# Shaping a minibinder for an AbiEi antitoxin domain protein

The starting design is a helical minibinder of 64 residues that rests its second and third helices against the target, an AbiEi antitoxin C-terminal domain-containing protein from Saccharothrix.

Target sequence: MNQVIKASDLKAAGVPGYVIDLKCRPGGPWQRILPGVLLLSPTPPTRTQRLQAALAYAGPKAVVTGVDALHAQGLDSLPPPPRIHLLQPATTRRSCPDHVLLERTTRPPKVVRESGLPLAEPTRATLDAARHERDPLRQHHLLATAVRSGLCTVATLTTELNAGSKRGTATTRATLRLLSTLLR

Starting binder: MDEFEEKIEKFAKYYFENEEFKEKLKLLLKILKELEENSGDPYIIRIVRKKLKKMKKYYKKKKQ

Here is the predicted structure of the unmutated complex.
Amino acid sequence: MNQVIKASDLKAAGVPGYVIDLKCRPGGPWQRILPGVLLLSPTPPTRTQRLQAALAYAGPKAVVTGVDALHAQGLDSLPPPPRIHLLQPATTRRSCPDHVLLERTTRPPKVVRESGLPLAEPTRATLDAARHERDPLRQHHLLATAVRSGLCTVATLTTELNAGSKRGTATTRATLRLLSTLLR
Amino acid sequence: MDEFEEKIEKFAKYYFENEEFKEKLKLLLKILKELEENSGDPYIIRIVRKKLKKMKKYYKKKKQ
């Protein structure tokens, strides 16, 4: 999709491995952007192509979450995250390549499909992003921005937070409590 | 050896299951579209077109 193809799929389609190798040589028309994942273009991959490559690498049950999922659902005001954040089933054994955060979960989110991407719904995507944000100021900004956008509410965020692990949620809960006061 | 046998078994299962065969055809059509729009290499496109034609013929023969 969008010039992103798995090498195994090309081989299954009859394209010999040595042809793939030739196309991916330096100066060639193709590039390998993740293990086993090709871009059929010599230009640097777009964010969307990187998302599609990460999904192809992680497998068909993977879902985009965090800030990239929020961006795809209309919240454009947050800076792009350094890593593409995917959820995958707890039984998956894939390693995390550079610039991809693969997070296993036993509680898969409600999936929204936008522009062909499987996305975590905004409440889950916000909490996934918040869980991995170490800077309290950036975490507060993230939560406040998501609530002000109307994509989620303090109530839905609190309910979802309560449905998951309580580990490491104190700062997020404090922020949500403050936001419920300020956004009344 | 177990890994090699597993890969062969996966390939055979993919070919002989109706729903998996339909998904393989959809994948081949998607790959062909990407190659035609982006590759510009007529040799690779011809390879994939021949594979697709062979698979469509095989599917009709099996009536599945």

Along binder helix 2, Leu27, Leu28 and Ile31 cover target Asp9 and Ala13, while Lys30, Glu34 and Asn38 meet the target's N-terminus. In the following loop, binder Asp41 forms a salt bridge with target Lys23. On helix 3, binder Ile44 lies against target Val15, Val19, Lys23 and Trp30, and binder Ile47, Val48 and Lys51 gather around target Ala13 and Gly14.

All structures and binding effects here are computer predictions, not laboratory measurements. Each candidate is made from, and compared with, the best design so far, called the template.

## 1. N38F and V48A

True or false: N38F with V48A weakens binding to the target?

Result: True, predicted binding weakens. In the template, binder Asn38 hydrogen-bonds to target Gln3, and binder Val48 touches target Ala13. Phenylalanine cannot make that side-chain bond and alanine has less reach, so either could be responsible. The candidate has no reliable placement on the target to inspect.

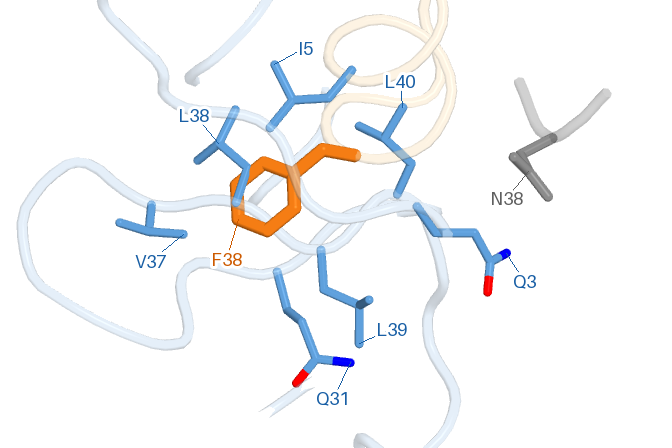
N38F laid onto the template's pose near target Gln3, Ile5 and Leu40, with the old side chain gray, the new one orange and target residues blue. Throughout, dashed lines are the polar contacts of just the one model drawn; only those that persist from model to model count as bonds in the text.

## 2. N38F

Does N38F alone disrupt association with the target?

Result: Yes, association is predicted to suffer. Again the binder's position is uncertain. In this template, phenylalanine apparently offers too little to repay the loss of the hydrogen bond to target Gln3.

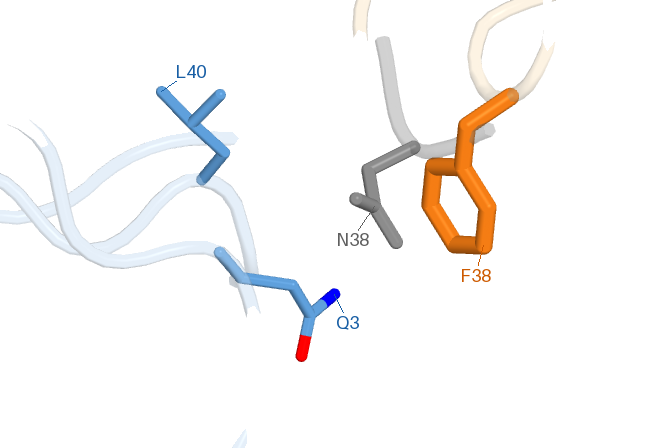
N38F laid onto the template's pose beside target Gln3 and Leu40.

## 3. I44R

Is I44R bad news for binding?

Result: Yes, predicted binding falls. The isoleucine rests on target Val15, Val19, Lys23 and Trp30, whereas the arginine candidate finds no convincing fit. A long, positive side chain probably suits neither this largely hydrophobic patch nor its lysine.

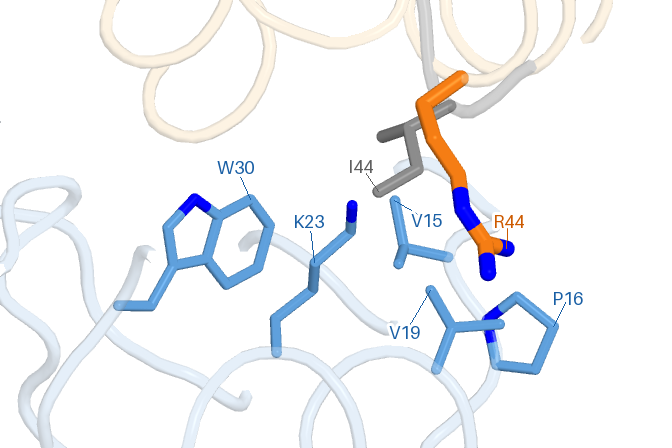
I44R laid onto the template's pose among target Val15, Val19, Lys23 and Trp30.

## 4. Y43E and I47L

How would you characterise the effect of Y43E with I47L?

Result: Favourable: predicted binding improves, and this candidate becomes the template. Binder position 43 has no lasting target contact before or after. Binder Ile47 rests on target Gly14, while its leucine replacement only grazes target Ala13, Gly14 and Pro16. These contacts do not explain the gain.

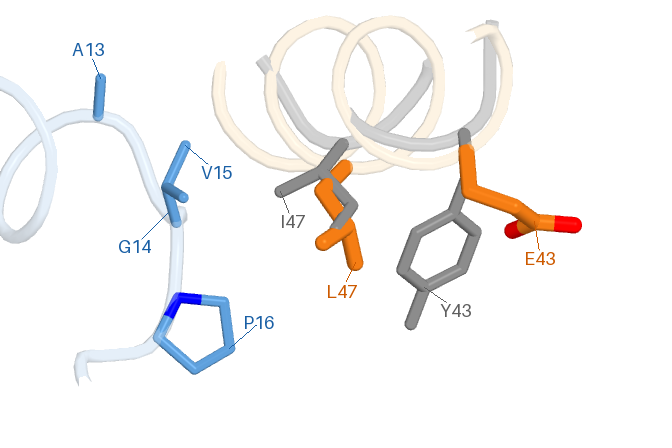
I47L and Y43E with target Ala13, Gly14, Val15 and Pro16.

## 5. I31R and L47W

With I31R and L47W, does the binder hold on as well as before?

Result: No, its predicted hold is far weaker, with no clear binding arrangement. Binder Ile31 covers target Met1, Asp9 and Ala13 in the template, and binder Leu47 skims the surface around target Gly14. Burying a charge at 31 or crowding that surface with tryptophan could each be costly.

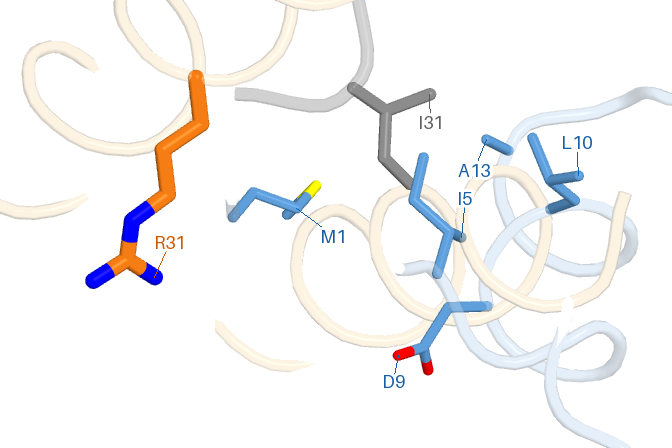
I31R laid onto the template's pose near target Met1, Ile5, Asp9 and Ala13.

## 6. I44Q and K51M

True or false: I44Q with K51M makes a weaker binder?

Result: True, it is predicted to be much weaker, and it cannot be placed reliably. Glutamine would bring a polar amide to the patch around target Trp30, while methionine replaces a lysine touching target Ala13. Candidate 3 casts suspicion on polarity at binder position 44, but neither change is isolated here.

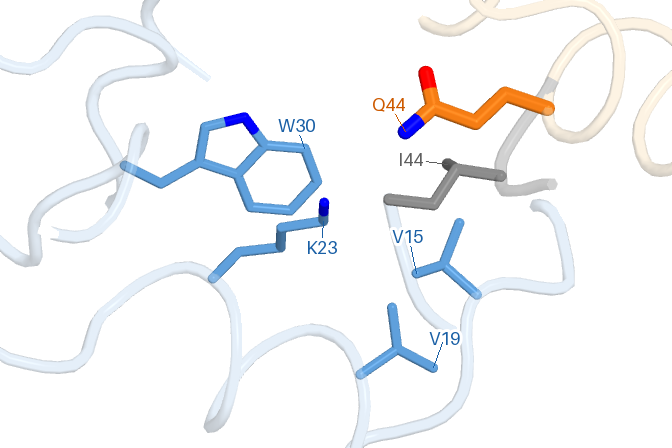
I44Q laid onto the template's pose among target Val15, Val19, Lys23 and Trp30.

## 7. L27N, D41W and V48F

Do L27N, D41W and V48F disrupt association?

Result: Yes, modelled association is severely disrupted, and no dependable complex emerges. The changes replace a leucine resting on target Asp9, remove the charge paired with target Lys23, and put a ring where valine brushes target Ala13. Lost packing, lost attraction and crowding may all contribute.

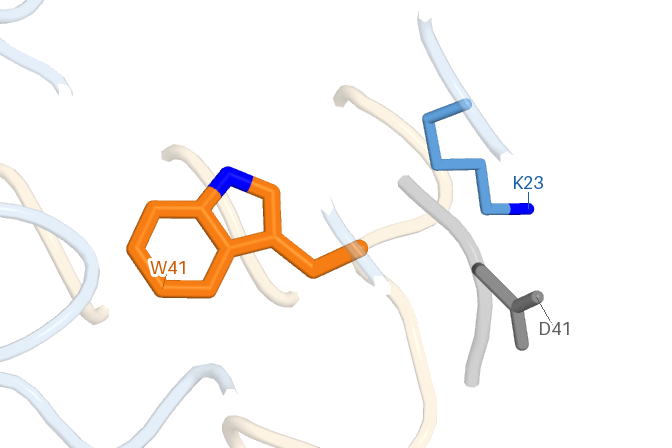
D41W laid onto the template's pose beside target Lys23.

## 8. E23R and R49K

Are E23R and R49K bad news for binding?

Result: No, they are good news for predicted binding, and both enter the template. Neither binder position keeps contact with the target before or after, so the contacts offer no explanation. An indirect effect of the more positive charge is possible.

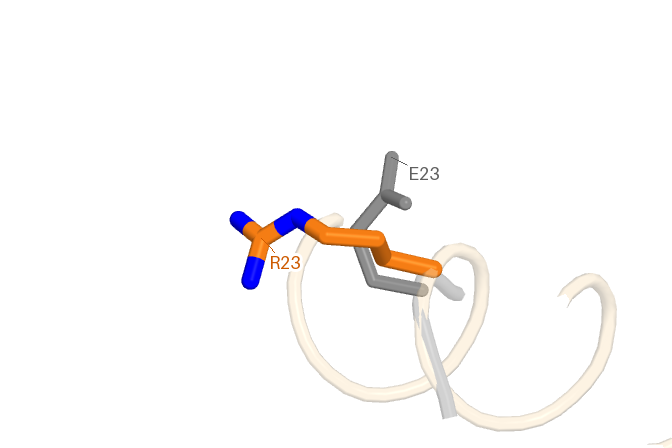
E23R on the binder, with no target residue close enough to draw.

## 9. L28A, E34T and N38F

What is the effect of L28A, E34T and N38F together?

Result: Favourable: computed binding improves, and all three are carried forward. Binder Ala28 keeps the leucine's contact with target Ala13. Binder Thr34 touches target Ile5, giving up glutamate's contact with target Met1 and its hydrogen bonds to the backbone of target Asn2 and Gln3. Binder Phe38 now lies across those first three target residues.

Elsewhere, binder Leu35 gains target Leu10 and binder Lys51 gains target Gly14, while binder Lys30 and Ile31 leave target Met1. Since N38F alone is unfavourable in candidate 2, context matters: perhaps the shorter Thr34 frees the target's N-terminus to meet the ring.

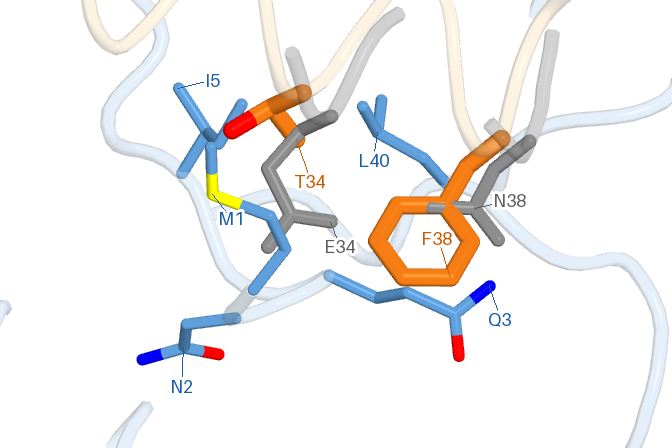
E34T and N38F with target Met1, Asn2, Gln3 and Ile5.

## 10. K60L and K62N

With K60L and K62N, does the binder hold on as well as before?

Result: Yes, about as well in the prediction, and the template stays unchanged. Both positions lie near the end of binder helix 3, where neither old nor new side chains steadily engage the target.

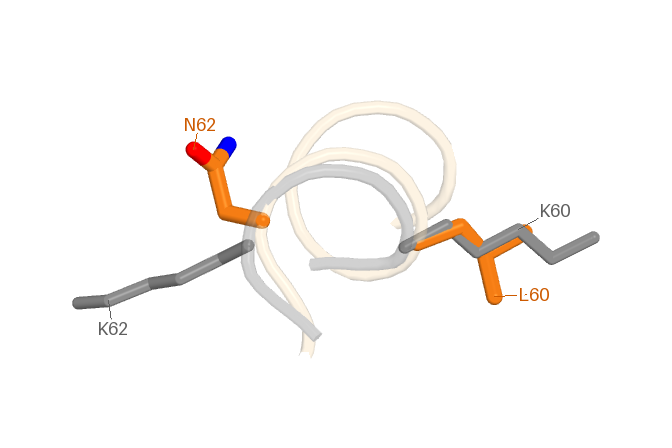
K60L and K62N, with no target residue close enough to draw.

## 11. A28Y and F38W

True or false: A28Y with F38W weakens binding?

Result: True, binding is expected to weaken. Binder Tyr28 keeps target Ala13 and adds a hydrogen bond to the backbone of target Ala12, and binder Asp41 gains contact with target Lys23. However, binder Trp38 retains only target Gln3, and binder Lys51 loses target Gly14. Poorer coverage of the target's N-terminus may outweigh the new bond.

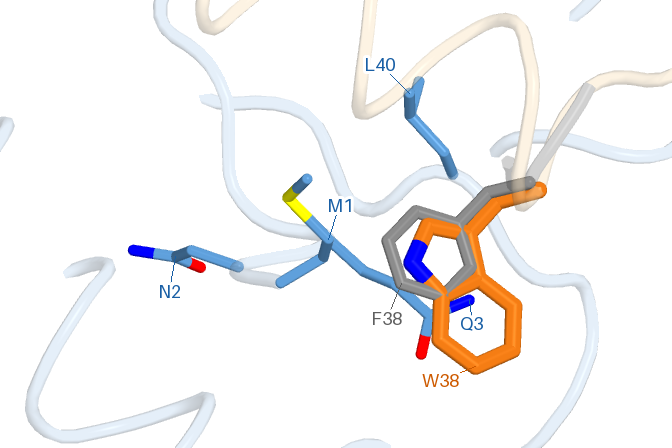
F38W with target Met1, Asn2, Gln3 and Leu40.

## 12. I31Y and F38V

Do I31Y and F38V disrupt association?

Result: Yes, predicted association drops sharply, leaving the binder without a trustworthy position. Tyrosine may be too large where binder Ile31 fits against target Ile5, Asp9 and Ala13. Valine may be too short to span target Met1 to Gln3 as phenylalanine does.

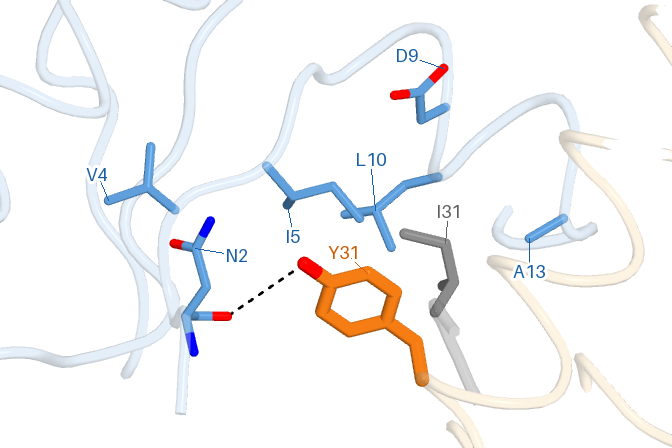
I31Y with target Ile5, Asp9, Leu10 and Ala13.

## 13. F38N and V48F

Is F38N with V48F bad news for binding?

Result: Yes, very bad news in the prediction, and the new contacts are uncertain. Restoring asparagine removes the ring covering target Met1 to Gln3, while phenylalanine at binder position 48 may crowd target Ala13. Candidate 7 also carries V48F and fares similarly, though neither isolates it.

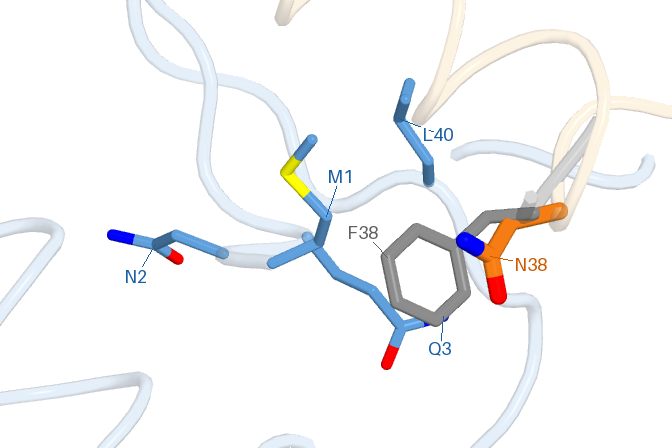
F38N laid onto the template's pose near target Met1, Asn2, Gln3 and Leu40.

## 14. V48Y and K51N

How would you characterise the effect of V48Y with K51N?

Result: Strongly unfavourable: predicted binding suffers greatly, and no fit is convincing. Both original side chains touch target Ala13, and the lysine also reaches target Gly14. Tyrosine may wedge the surfaces apart, while asparagine may fall short.

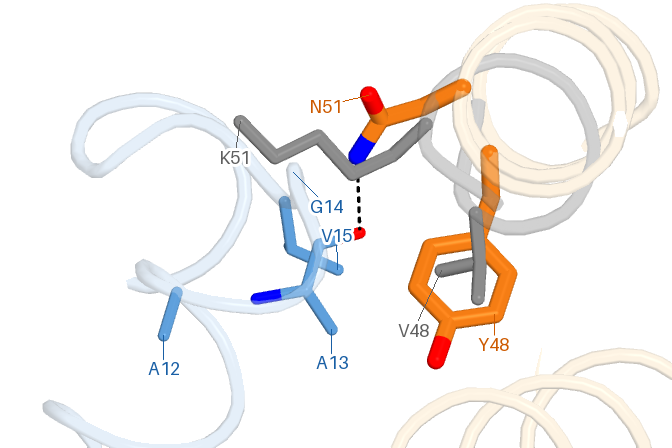
K51N and V48Y with target Ala12, Ala13, Gly14 and Val15.

## 15. L27R, I31A and V48A

With L27R, I31A and V48A, does the binder hold on as well as before?

Result: No, it is predicted to hold less well. Binder Arg27 turns a packing contact with target Asp9 into a salt bridge, and binder Asp41 gains target Lys23. Yet binder Ala31 scarcely reaches target Ile5, Asp9 and Ala13, and binder Ala48 only brushes that alanine. The thinner packing seems to cost more than the charge pair returns.

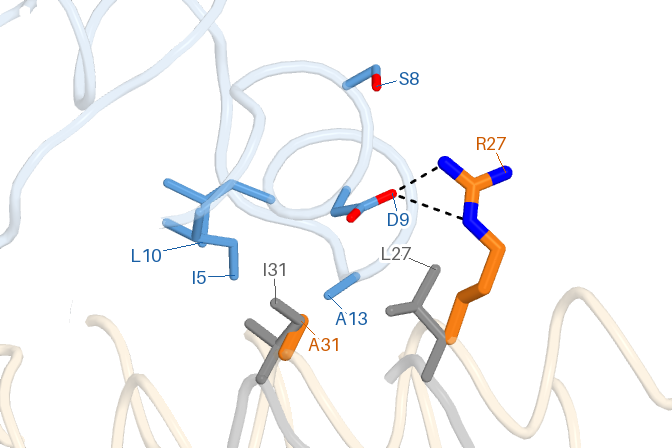
I31A and L27R with target Ile5, Asp9, Leu10 and Ala13.

## 16. I44A

True or false: I44A makes a weaker binder?

Result: False, predicted binding strengthens, and I44A joins the template. Alanine gives up target Val15, Val19 and Lys23 but keeps target Trp30. Binder Ser39 now hydrogen-bonds to that tryptophan and touches target Leu40, while binder Asp41 meets target Lys23. A small nonpolar residue may let its neighbours settle closer, which arginine and glutamine would not allow.

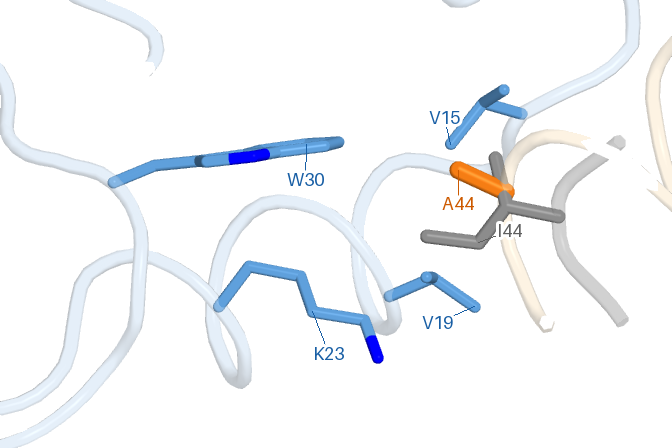
I44A with target Val15, Val19, Lys23 and Trp30.

## 17. L27R and I31A

Do L27R and I31A disrupt association?

Result: Yes, computed association weakens. Binder Arg27 forms a salt bridge with target Asp9 and touches target Ala12. Binder Thr34, Phe38 and Asp41 also gain interactions with target Ile5, Gln3 and Trp30, respectively. However, binder Ala31 only skims the surface that isoleucine covers, suggesting that this central packing matters more than the additions.

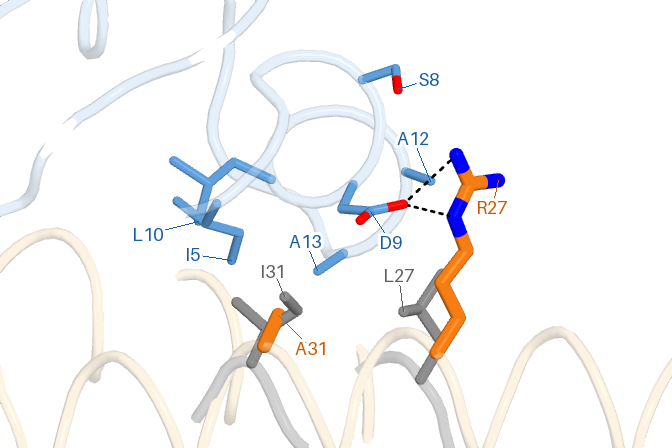
I31A and L27R with target Ile5, Asp9, Ala12 and Ala13.

## 18. L27R, K30R and V48A

Are L27R, K30R and V48A bad news for binding?

Result: Yes, predicted binding is far worse. Binder Arg27 again pairs with target Asp9, but binder position 30 loses its faint touch on target Met1. Binder Ala48 hardly reaches target Ala13, and binder Ser39 leaves target Leu40. Looser packing may contribute, though these modest shifts do not fully explain so large a drop.

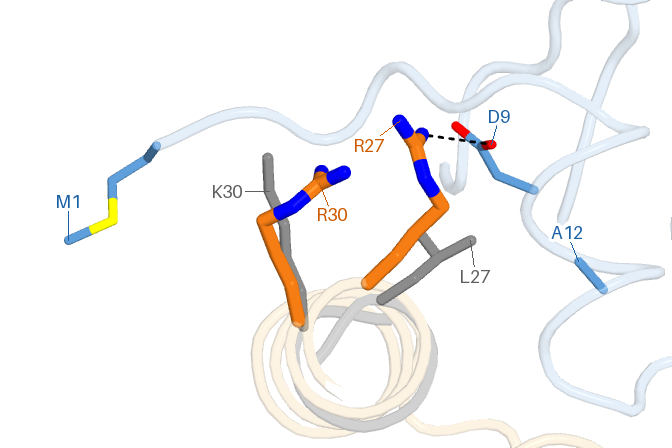
L27R and K30R with target Met1, Asp9 and Ala12.

## The final design

Candidate 16 is the best overall, with far better predicted binding than the start and a confidently modelled interface. It carries E23R, L28A, E34T, N38F, Y43E, I44A, I47L and R49K.

Final binder: MDEFEEKIEKFAKYYFENEEFKRKLKLALKILKTLEEFSGDPEAIRLVKKKLKKMKKYYKKKKQ

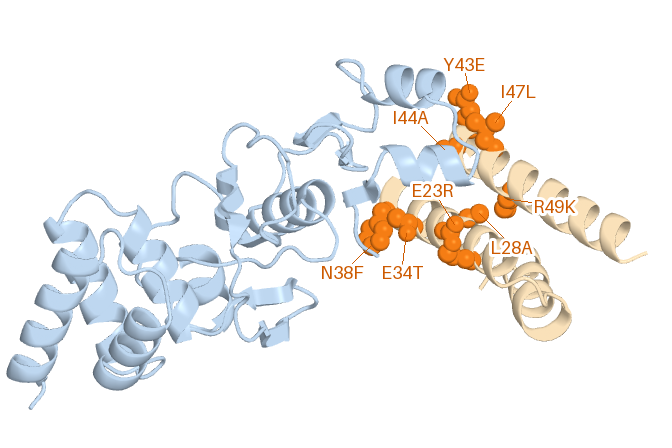
The final complex, with the target pale blue, the binder pale orange and side chains that differ from the start as orange spheres.

## What this target wants from a binder

The predictions favour modestly sized nonpolar side chains around target Asp9 to Ala13: binder Leu27, Ala28, Ile31, Leu35 and Val48, with Lys51 reaching alongside to target Gly14. At the target's N-terminus they favour binder Phe38, but only as tested alongside Thr34 and Ala28.

Near target Trp30, they prefer a small alanine at binder position 44 and a hydrogen bond from binder Ser39, with binder Leu47 resting on target Val19. Acidic partners suit target Lys23, which forms salt bridges with binder Asp41 and Glu43 in the final model.

The predictions argue against long polar side chains at binder position 44. They also discourage enlarging or shrinking binder Ile31 and Val48, although those changes always come with others. Finally, they favour keeping close packing over trading it for an extra salt bridge or hydrogen bond.